User: I have a nanobody against 5-formyltetrahydrofolate cyclo-ligase from a Nitrospirota bacterium.

Target: MTGDIDIKERKKRLRKEIIDKRNNLSITERFDASKRIKDTLYSLPEFKDAKRVHFFVSFGSEVITSEMIKDAIKMGKSVVVPFVDREKKELRLSEIKDFFKELEAGYWGILEPKKEYRREASIDDVDLMVMPGVAFDEKGHRLGYGMAFYDKLLSSRKRNMPLIAIAFDMQVVDDVPCERHDILIDKVVTEKRVIDVKEGLKAKG

Starting binder: DVQLQASGGGSVQAGGSLRLSCVASQNLLGLMSVGWYRQVPGSQRERVALIFGYVEEYAGSVEGRFTISRDNAKNSIYLQMNNLKPEDSAVYYCRAAFLGDYWGQGTQVTVSS

Backbone model:
């Protein structure tokens, strides 16, 4: 009981700290960093080999994914994006083929597939998950926005696929407060580096 | 809830310019995805411009001519429309989405040949 309250409070404080810092990036810094992250992500074998890629559609001050999504579609990749099933309180996935035409701001203000363009996809058909989050550490821990949507979605999968987070480098911290059920990230791509969690553990071990 | 008040429509000759405004009742626009839509009678409403986060997107038919902007200090969303064409004639609606879906009442734009 007391330990659960402590972890929740530490998560809350870390979310506020990182979001405040992320909000302070200038427009130029944000766009330049997002482009570097895109170029690095696109160079990875996990991206090159993937036929179906999940991208989150960025919200607020997140790493910008719109050009990543548009260019992946143009390359002929199958791009899936999430939408929220508000009744079941879970994420579902849909393929999109045209960013501007098929996405619309939903209840949360996040762009989601319009109902008439929904092509529902299973998590088990995704070759690469490009993951969002507030904070990450080099051990693969991820701090989300507090609704556990991705943790729930990923827990239902019947096979593993690479989980690659994209984040601004200032979102990488020493230790993310974590719980036993939290999903671990395989790599974190920032504008400054690629953190390979398995290689990082070996190097530090 | 957020209420949106649209204004700035009117009549203009082809090649002219208009600036639409949309004022929100609460200082929450910075948290919202916002856009401008238009509708010609008998047709479906179509989105012409969108801001989400720090990104602007435009319909192909207006790209390079229309500019969407947001001034959070004034709780306002704008659409600058340049080089207007008769096919731009429509009722224009602003929209904001965050914990709900909010629409302005519409403002008529009429572009004569």
């Amino acid at each position: 009981m007391t330990g659960d309250i402590d972890i929740k409070e530490r998560k809350k404080r870390l979310r506020k700290e990182i979001i405040d810092k992320r909000n302070n990036l200038s427009i130029t810094e944000r766009f330049d960093a997002s482009k570097r992250i895109k170029d690095t992500l696109y160079s990875l074998p996990e991206f090159k080999d993937a036929k179906r890629v999940h991208f989150f559609v960025s919200f607020g001050s997140e790493v910008i994914t719109s050009e990543m999504i548009k260019d992946a579609i143009k390359m002929g990749k199958s791009v899936v994006v999430p939408f929220v099933d508000r009744e079941k309180k879970e994420l579902r996935l849909s393929e999109i083929k045209d960013f501007f035409k098929e996405l619309e701001a939903g209840y949360w203000g996040i762009l989601e597939p319009k109902k008439e363009y929904r092509r529902e996809a299973s998590i088990d058909d995704v070759d690469l998950m490009v993951m969002p989050g507030v904070a990450f550490d080099e051990k693969g821990h991820r701090l989300g926005y507090g609704m556990a949507f991705y943790d729930k979605l990923l827990s239902s999968r019947k096979r593993n696929m690479p989980l690659i987070a994209i984040a601004f480098d200032m979102q990488v911290v020493d230790d993310v407060p974590c719980e036993r059920h939290d999903i671990l990230i395989d790599k974190v791509v920032t504008e400054k580096r690629v953190i390979d969690v398995k290689e990082g553990l070996k190097a530090k071990g | 809830d957020v209420q949106l008040q649209a204004s700035g429509g009117g009549s203009v000759q082809a090649g002219g310019s208009l600036r639409l405004s949309c004022v929100a009742s609460q200082n929450l626009l910075g948290l919202m995805s916002v856009g401008w839509y238009r509708q010609v009678p008998g047709s479906q409403r179509e989105r012409v411009a969108l801001i989400f986060g720090y990104v602007e997107e435009y319909a192909g038919s207006v790209e390079g001519r229309f500019t969407i902007s947001r001034d959070n200090a004034k709780n306002s969303i704008y659409l600058q429309m340049n080089n207007l064409k008769p096919e731009d004639s429509a009722v224009y609606y602003c929209r904001a989405a965050f914990l709900g879906d909010y629409w302005g009442q519409g403002t008529q734009v009429t572009v004569s040949s």

How does it sit?

Advisor: All structures and binding effects here are computed, not measured. Numbering is sequential along each chain, not by an antibody scheme.

The binder's CDR2 lies against the target's I27, I64, F99, F100 and L111, with binder E57 forming a salt bridge to target K70. The binder's Y37, R47 and R95 surround target E104, while CDR1 and CDR3 meet the target stretch from A105 to G109. This design is the first template, meaning the best so far, on which each variant is built.

User: Binder Y54, in CDR2, rests against target I27, R30, G60 and S61. Does Y54R gain or lose affinity?

Advisor: It is predicted to lose a great deal, and no reliable pose emerges. A positive charge beside target R30 may be repelled.

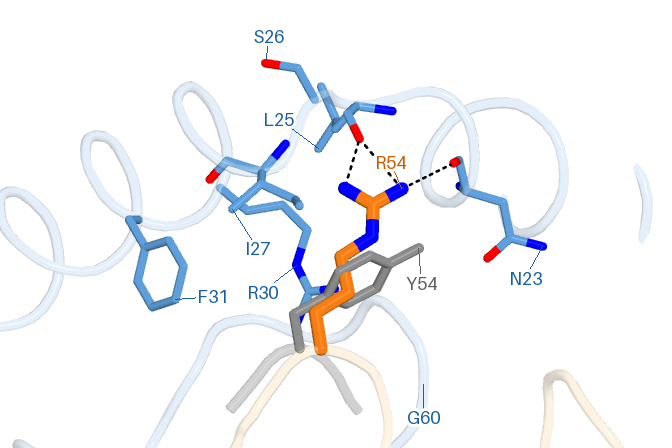
Y54R near target I27, R30 and G60, with the old side chain gray, the new one orange and target residues blue. Each close-up shows one of several predicted models, with close polar atoms joined by dashes; the text goes by what most predictions agree on, which may be fewer bonds.

User: Does Y54N, at that same spot, help or harm binding?

Advisor: It harms predicted binding badly, again leaving the pose uncertain. Asparagine is neutral, so perhaps polar side chains in general suit the surface around target I27 poorly.

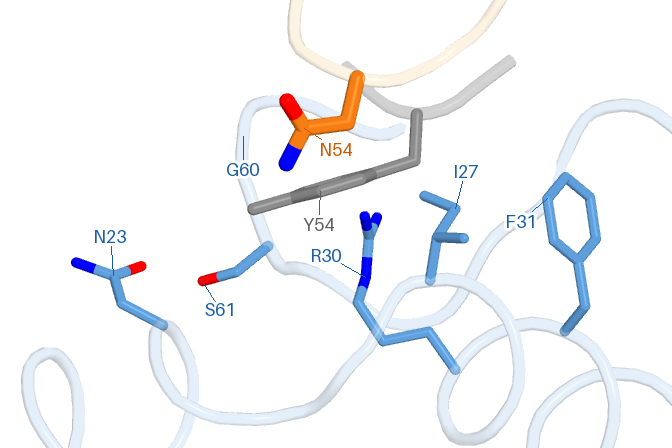
Y54N near target I27, R30 and S61.

User: Binder F52 contacts target F99 and L111, and R95 pairs with target E104, while Y58 and A97 only graze the target. Does binding rise after F52L/Y58D/R95T/A97L?

Advisor: No, predicted binding falls steeply. With no trustworthy pose, the blame can't be divided among these changes.

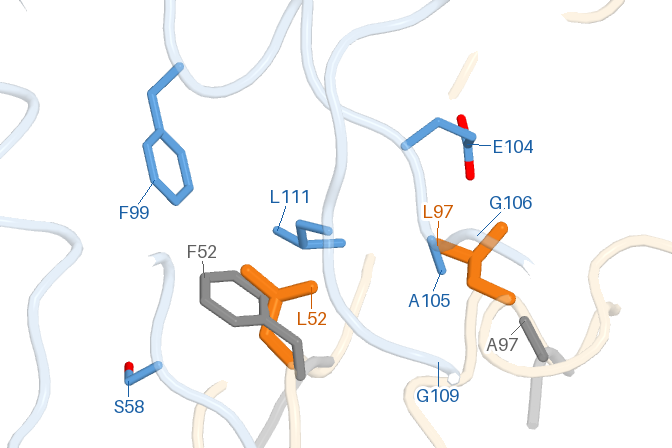
F52L and A97L, laid onto the template's pose, near target F99, A105 and L111.

User: What does F52H alone, beside target F99 and L111, do to the strength of the complex?

Advisor: It strengthens the modelled complex and becomes the template. The smaller ring keeps both neighbours, binder V55 reaches target F31, and binder E57 no longer sits close to target E67. Relief of that like-charge repulsion may contribute.

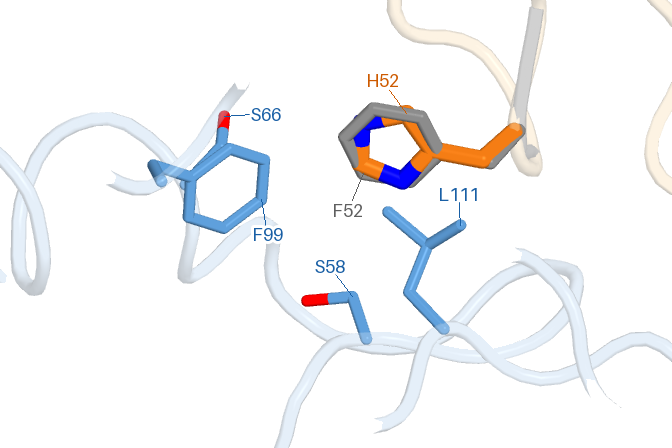
F52H beside target F99 and L111.

User: In CDR3, R95 pairs with target E104, A97 and F98 brush the target, and L99 lies along target Y107 and W108. Does R95H/A97F/F98L/L99V hold on any differently?

Advisor: Yes, it is predicted to lose much of its hold, with no dependable pose. So much remodelling may disturb the loop's fit along the target backbone.

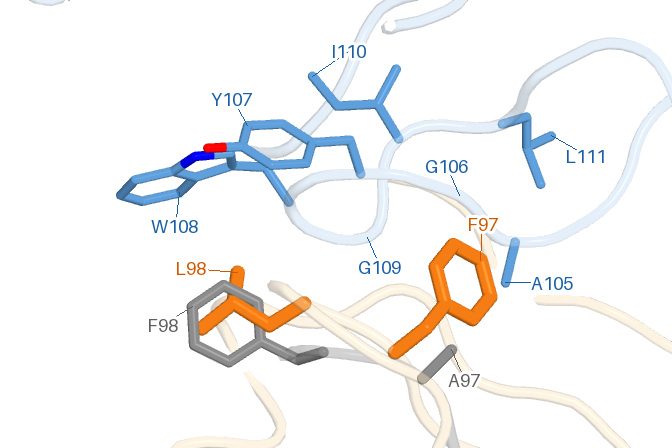
A97F and F98L near target Y107, W108 and G109.

User: Binder E57 pairs with target K70 and touches target F99 and F100. Does E57Y gain or lose affinity?

Advisor: It loses heavily in the prediction, and its placement is uncertain. Tyrosine lacks the negative charge that complements target K70, the likely cause.

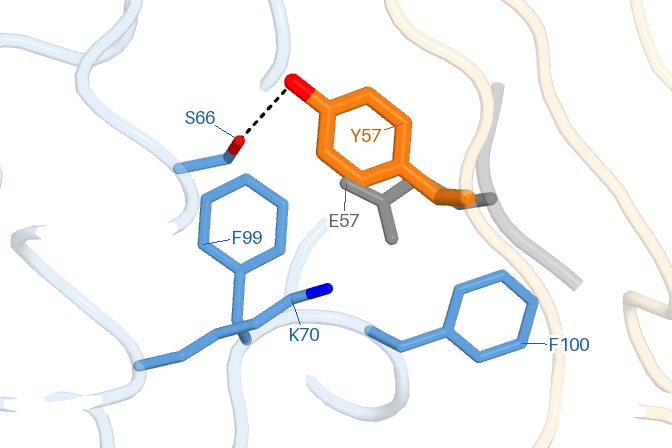
E57Y near target K70, F99 and F100.

User: In CDR1, M32 has no steady contact and S33 hydrogen-bonds to the target's G109 backbone. With E57 still paired to target K70, does M32N/S33T/E57Y help or harm?

Advisor: It does severe harm to predicted binding. Binder T33 keeps the hydrogen bond and adds target A105, while N32 finds no partner. Binder Y57 lies against target S66, F99 and F100, but that apparently can't replace the salt bridge.

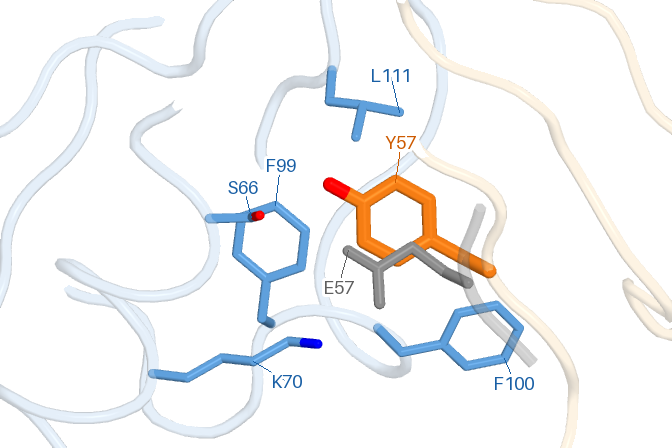
E57Y among target S66, K70, F99 and F100.

User: Binder S33 bonds to target G109, and Y58 skims target F100. Does binding rise after S33T/Y58H?

Advisor: Yes, predicted binding rises, and this becomes the template. Binder T33 keeps its bond and nestles against target A105 and G109, while H58 stays peripheral. Binder F98 gains a backbone hydrogen bond to target G109 as L99 loses one to target Y107. Threonine's extra methyl plausibly improves the fit, though neither change is tested alone.

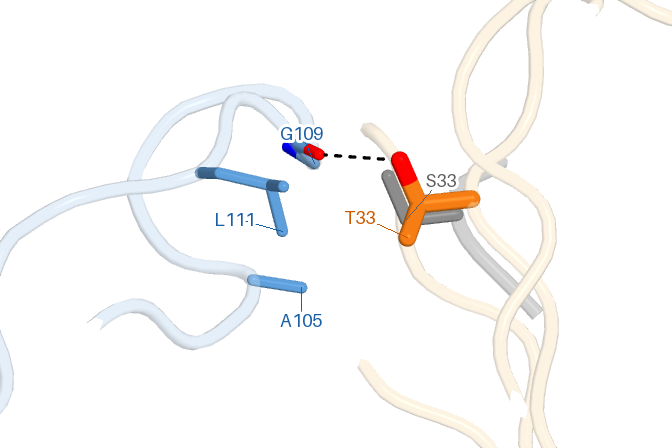
S33T beside target A105 and G109.

User: Binder L31 and, faintly, G53 touch target G60. H52 meets target F99 and L111, and Y54 covers target I27, R30, F31 and S61. What does L31I/H52M/G53K/Y54F do to the complex?

Advisor: It greatly weakens the modelled complex, leaving no credible pose. Lysine might crowd the target surface or repel target R30, but no single change can be blamed.

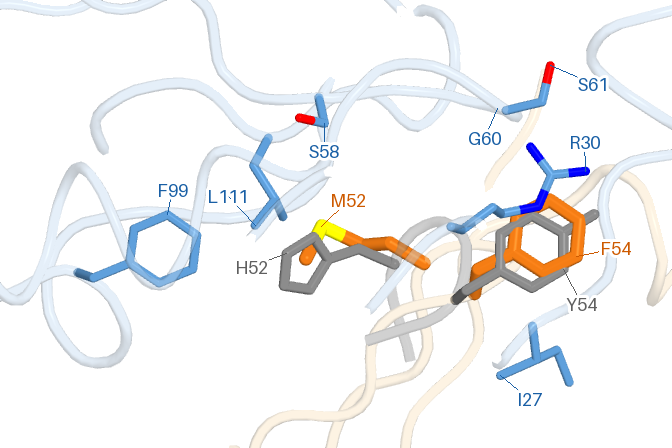
Y54F and H52M near target I27, R30, F99 and L111.

User: H52 sits against target F99 and L111, and E57 pairs with target K70. Does H52L/E57I hold on differently?

Advisor: Yes, its predicted hold is far poorer and its pose unresolved. Losing the charge at 57 again may be enough to explain it.

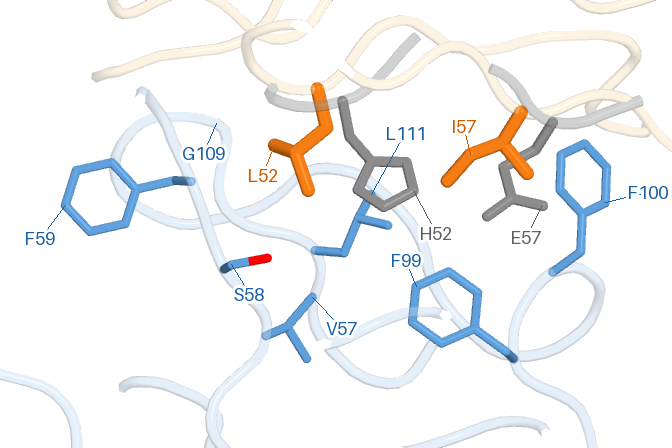
H52L and E57I near target F99, F100 and L111.

User: Binder L31 touches target G60, M32 is free, H52 meets target F99 and L111, and H58 grazes target F100. Does L31M/M32N/H52Y/H58Y gain or lose affinity?

Advisor: It loses predicted affinity. Binder N32 hydrogen-bonds to the target backbone at G60 and G109, and Y52 keeps the same neighbours, but M31 loses contact and Y54 leaves target I27. The bulkier ring at 52 may displace CDR2, though the contacts don't settle it.

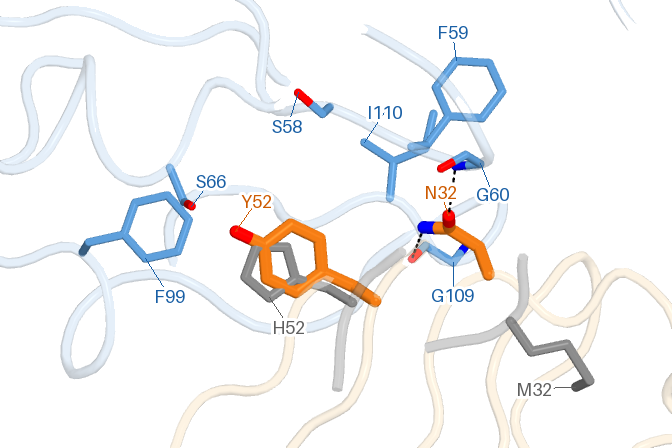
H52Y and M32N near target F59, G60, F99 and G109.

User: Binder M32 is free, G53 skims target G60, Y54 covers the patch around target I27 and R30, and F98 lies along target W108 and G109. Does M32N/G53A/Y54G/F98G help or harm?

Advisor: It helps predicted binding and becomes the template. Binder A53 fits against target S58 and F59, and its backbone hydrogen-bonds to target R30. Binder V55 regains target F31, while N32, G54 and G98 touch only lightly. Shedding bulky rings may let the loops settle closer, but the credit belongs to the set.

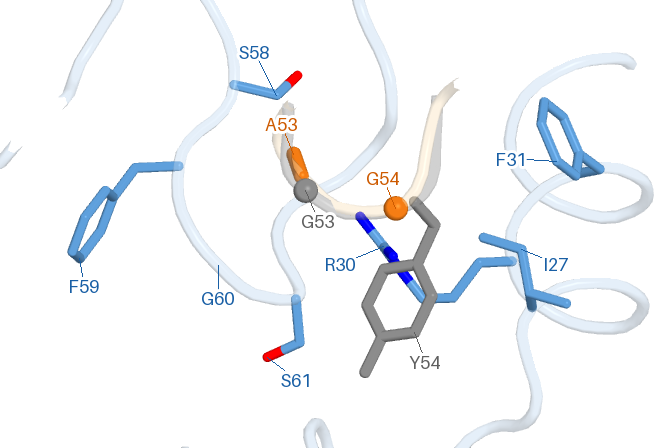
Y54G and G53A near target R30, S58 and F59.

User: Binder E57 pairs with target K70, and H58 brushes target F100. Does binding rise after E57Y/H58Y?

Advisor: No, it falls sharply in the prediction. Binder Y57 hydrogen-bonds to target S66, and Y58 stays marginal. A neutral hydrogen bond seems a poor substitute for the charge pair.

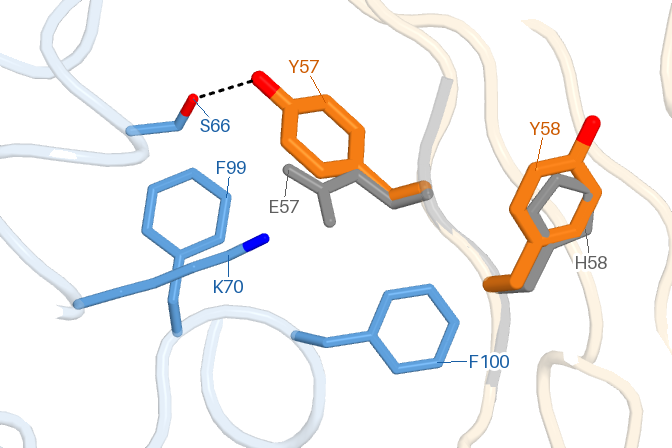
E57Y and H58Y near target S66, K70 and F100.

User: G30, in CDR1, has no lasting contact, and E57 has its bridge to target K70. What does G30I/E57Y do to the complex?

Advisor: It weakens the modelled complex greatly. Binder I30 finds no partner, and Y57 lies against target S66, F99 and F100. The missing salt bridge is again the likely cause.

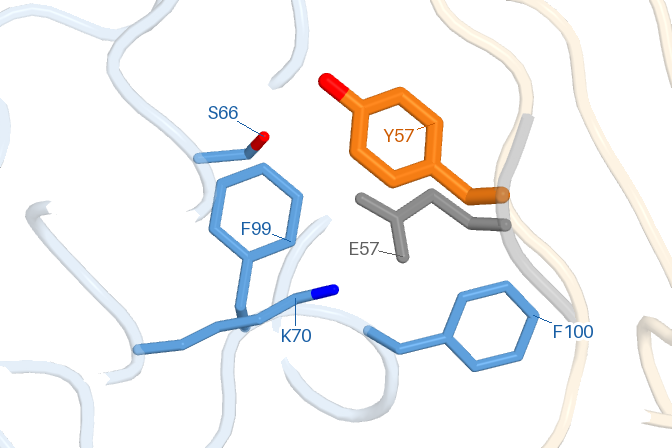
E57Y beside target S66, K70 and F99.

User: Binder L31 now has no steady contact, H52 meets target F99 and L111, and H58 grazes target F100. Does L31M/H52A/H58Y hold on differently?

Advisor: Yes, it is predicted to hold better, and becomes the template. Binder A52 retains only target L111, while M31 and Y58 add no contact. Binder N32 now settles against target F59 and G109 and hydrogen-bonds to the target's W108 backbone. Less bulk at 52 may allow that, as a similar earlier variant with tyrosine there fares worse, albeit on another template.

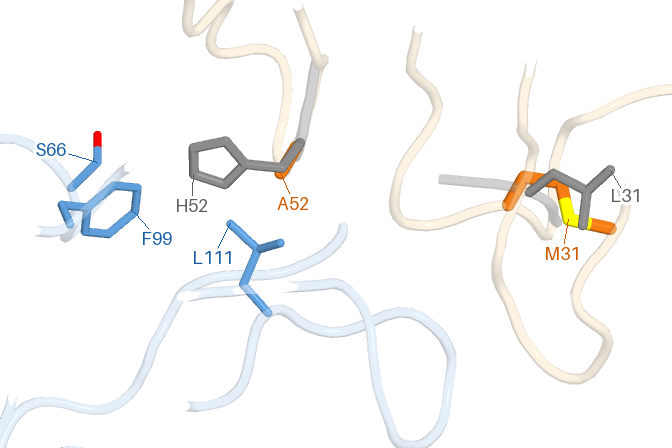
H52A and L31M, with target S66, F99 and L111.

User: Binder G54 lightly touches target I27, R30 and F31, and V55 rests on target F31 and I64. Does G54F/V55I gain or lose affinity?

Advisor: It loses affinity in the prediction. Binder F54 reaches target R30 and S61, and I55 keeps valine's partners, but A53's backbone bond to target R30 disappears. The added bulk may push the loop out of place.

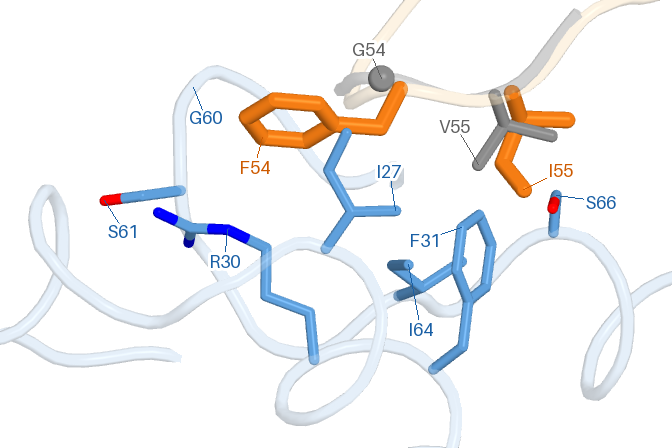
G54F and V55I near target R30, F31, S61 and I64.

User: Binder T33 contacts target A105 and G109, A59 touches target F100, and R95 pairs with target E104. Does T33A/A59Q/R95K help or harm?

Advisor: Neither, really: predicted binding is about level, so the template stays. Binder Q59 keeps target F100, but A33 loses the hydrogen bond and K95 the salt bridge. Binder N32 switches its bonding to the target backbone at G60 and G109, which may compensate.

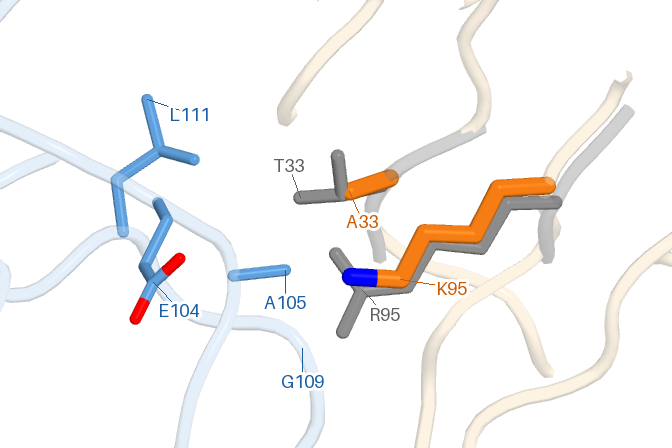
T33A and R95K near target E104, A105 and G109.

User: Which design is best overall, and what does this target want?

Advisor: The best carries L31M/M32N/S33T/F52A/G53A/Y54G/F98G. It has a confidently modelled interface and is predicted to bind far better than the start.

Final binder: DVQLQASGGGSVQAGGSLRLSCVASQNLLGMNTVGWYRQVPGSQRERVALIAAGVEEYAGSVEGRFTISRDNAKNSIYLQMNNLKPEDSAVYYCRAAGLGDYWGQGTQVTVSS

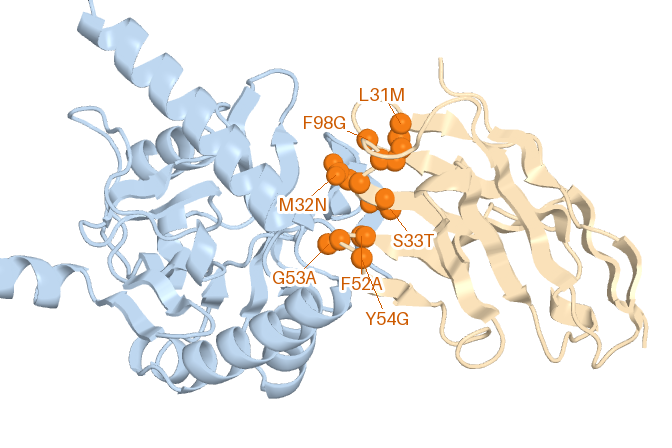
The final complex, with the target pale blue, the binder pale orange and side chains that differ from the start as orange spheres.

The predictions most clearly favor keeping binder E57 opposite target K70, since every variant replacing it fares far worse. The binder's Y37 and R47 hold target E104 and remain untested, while R95's bridge there seems more negotiable. Nonpolar binder residues L50, V55, A59 and L99 cover the target's L111, F31, I64, F100 and W108.

The predictions also favor small residues at binder positions 52 to 54 and 98, and compact hydrogen-bonding side chains at 32 and 33 facing the target backbone around G109, though these mostly arrive in combinations. They disfavor arginine or asparagine at 54, renewed bulk at 54 and 55, and trading the charge at 57 for more surface contact.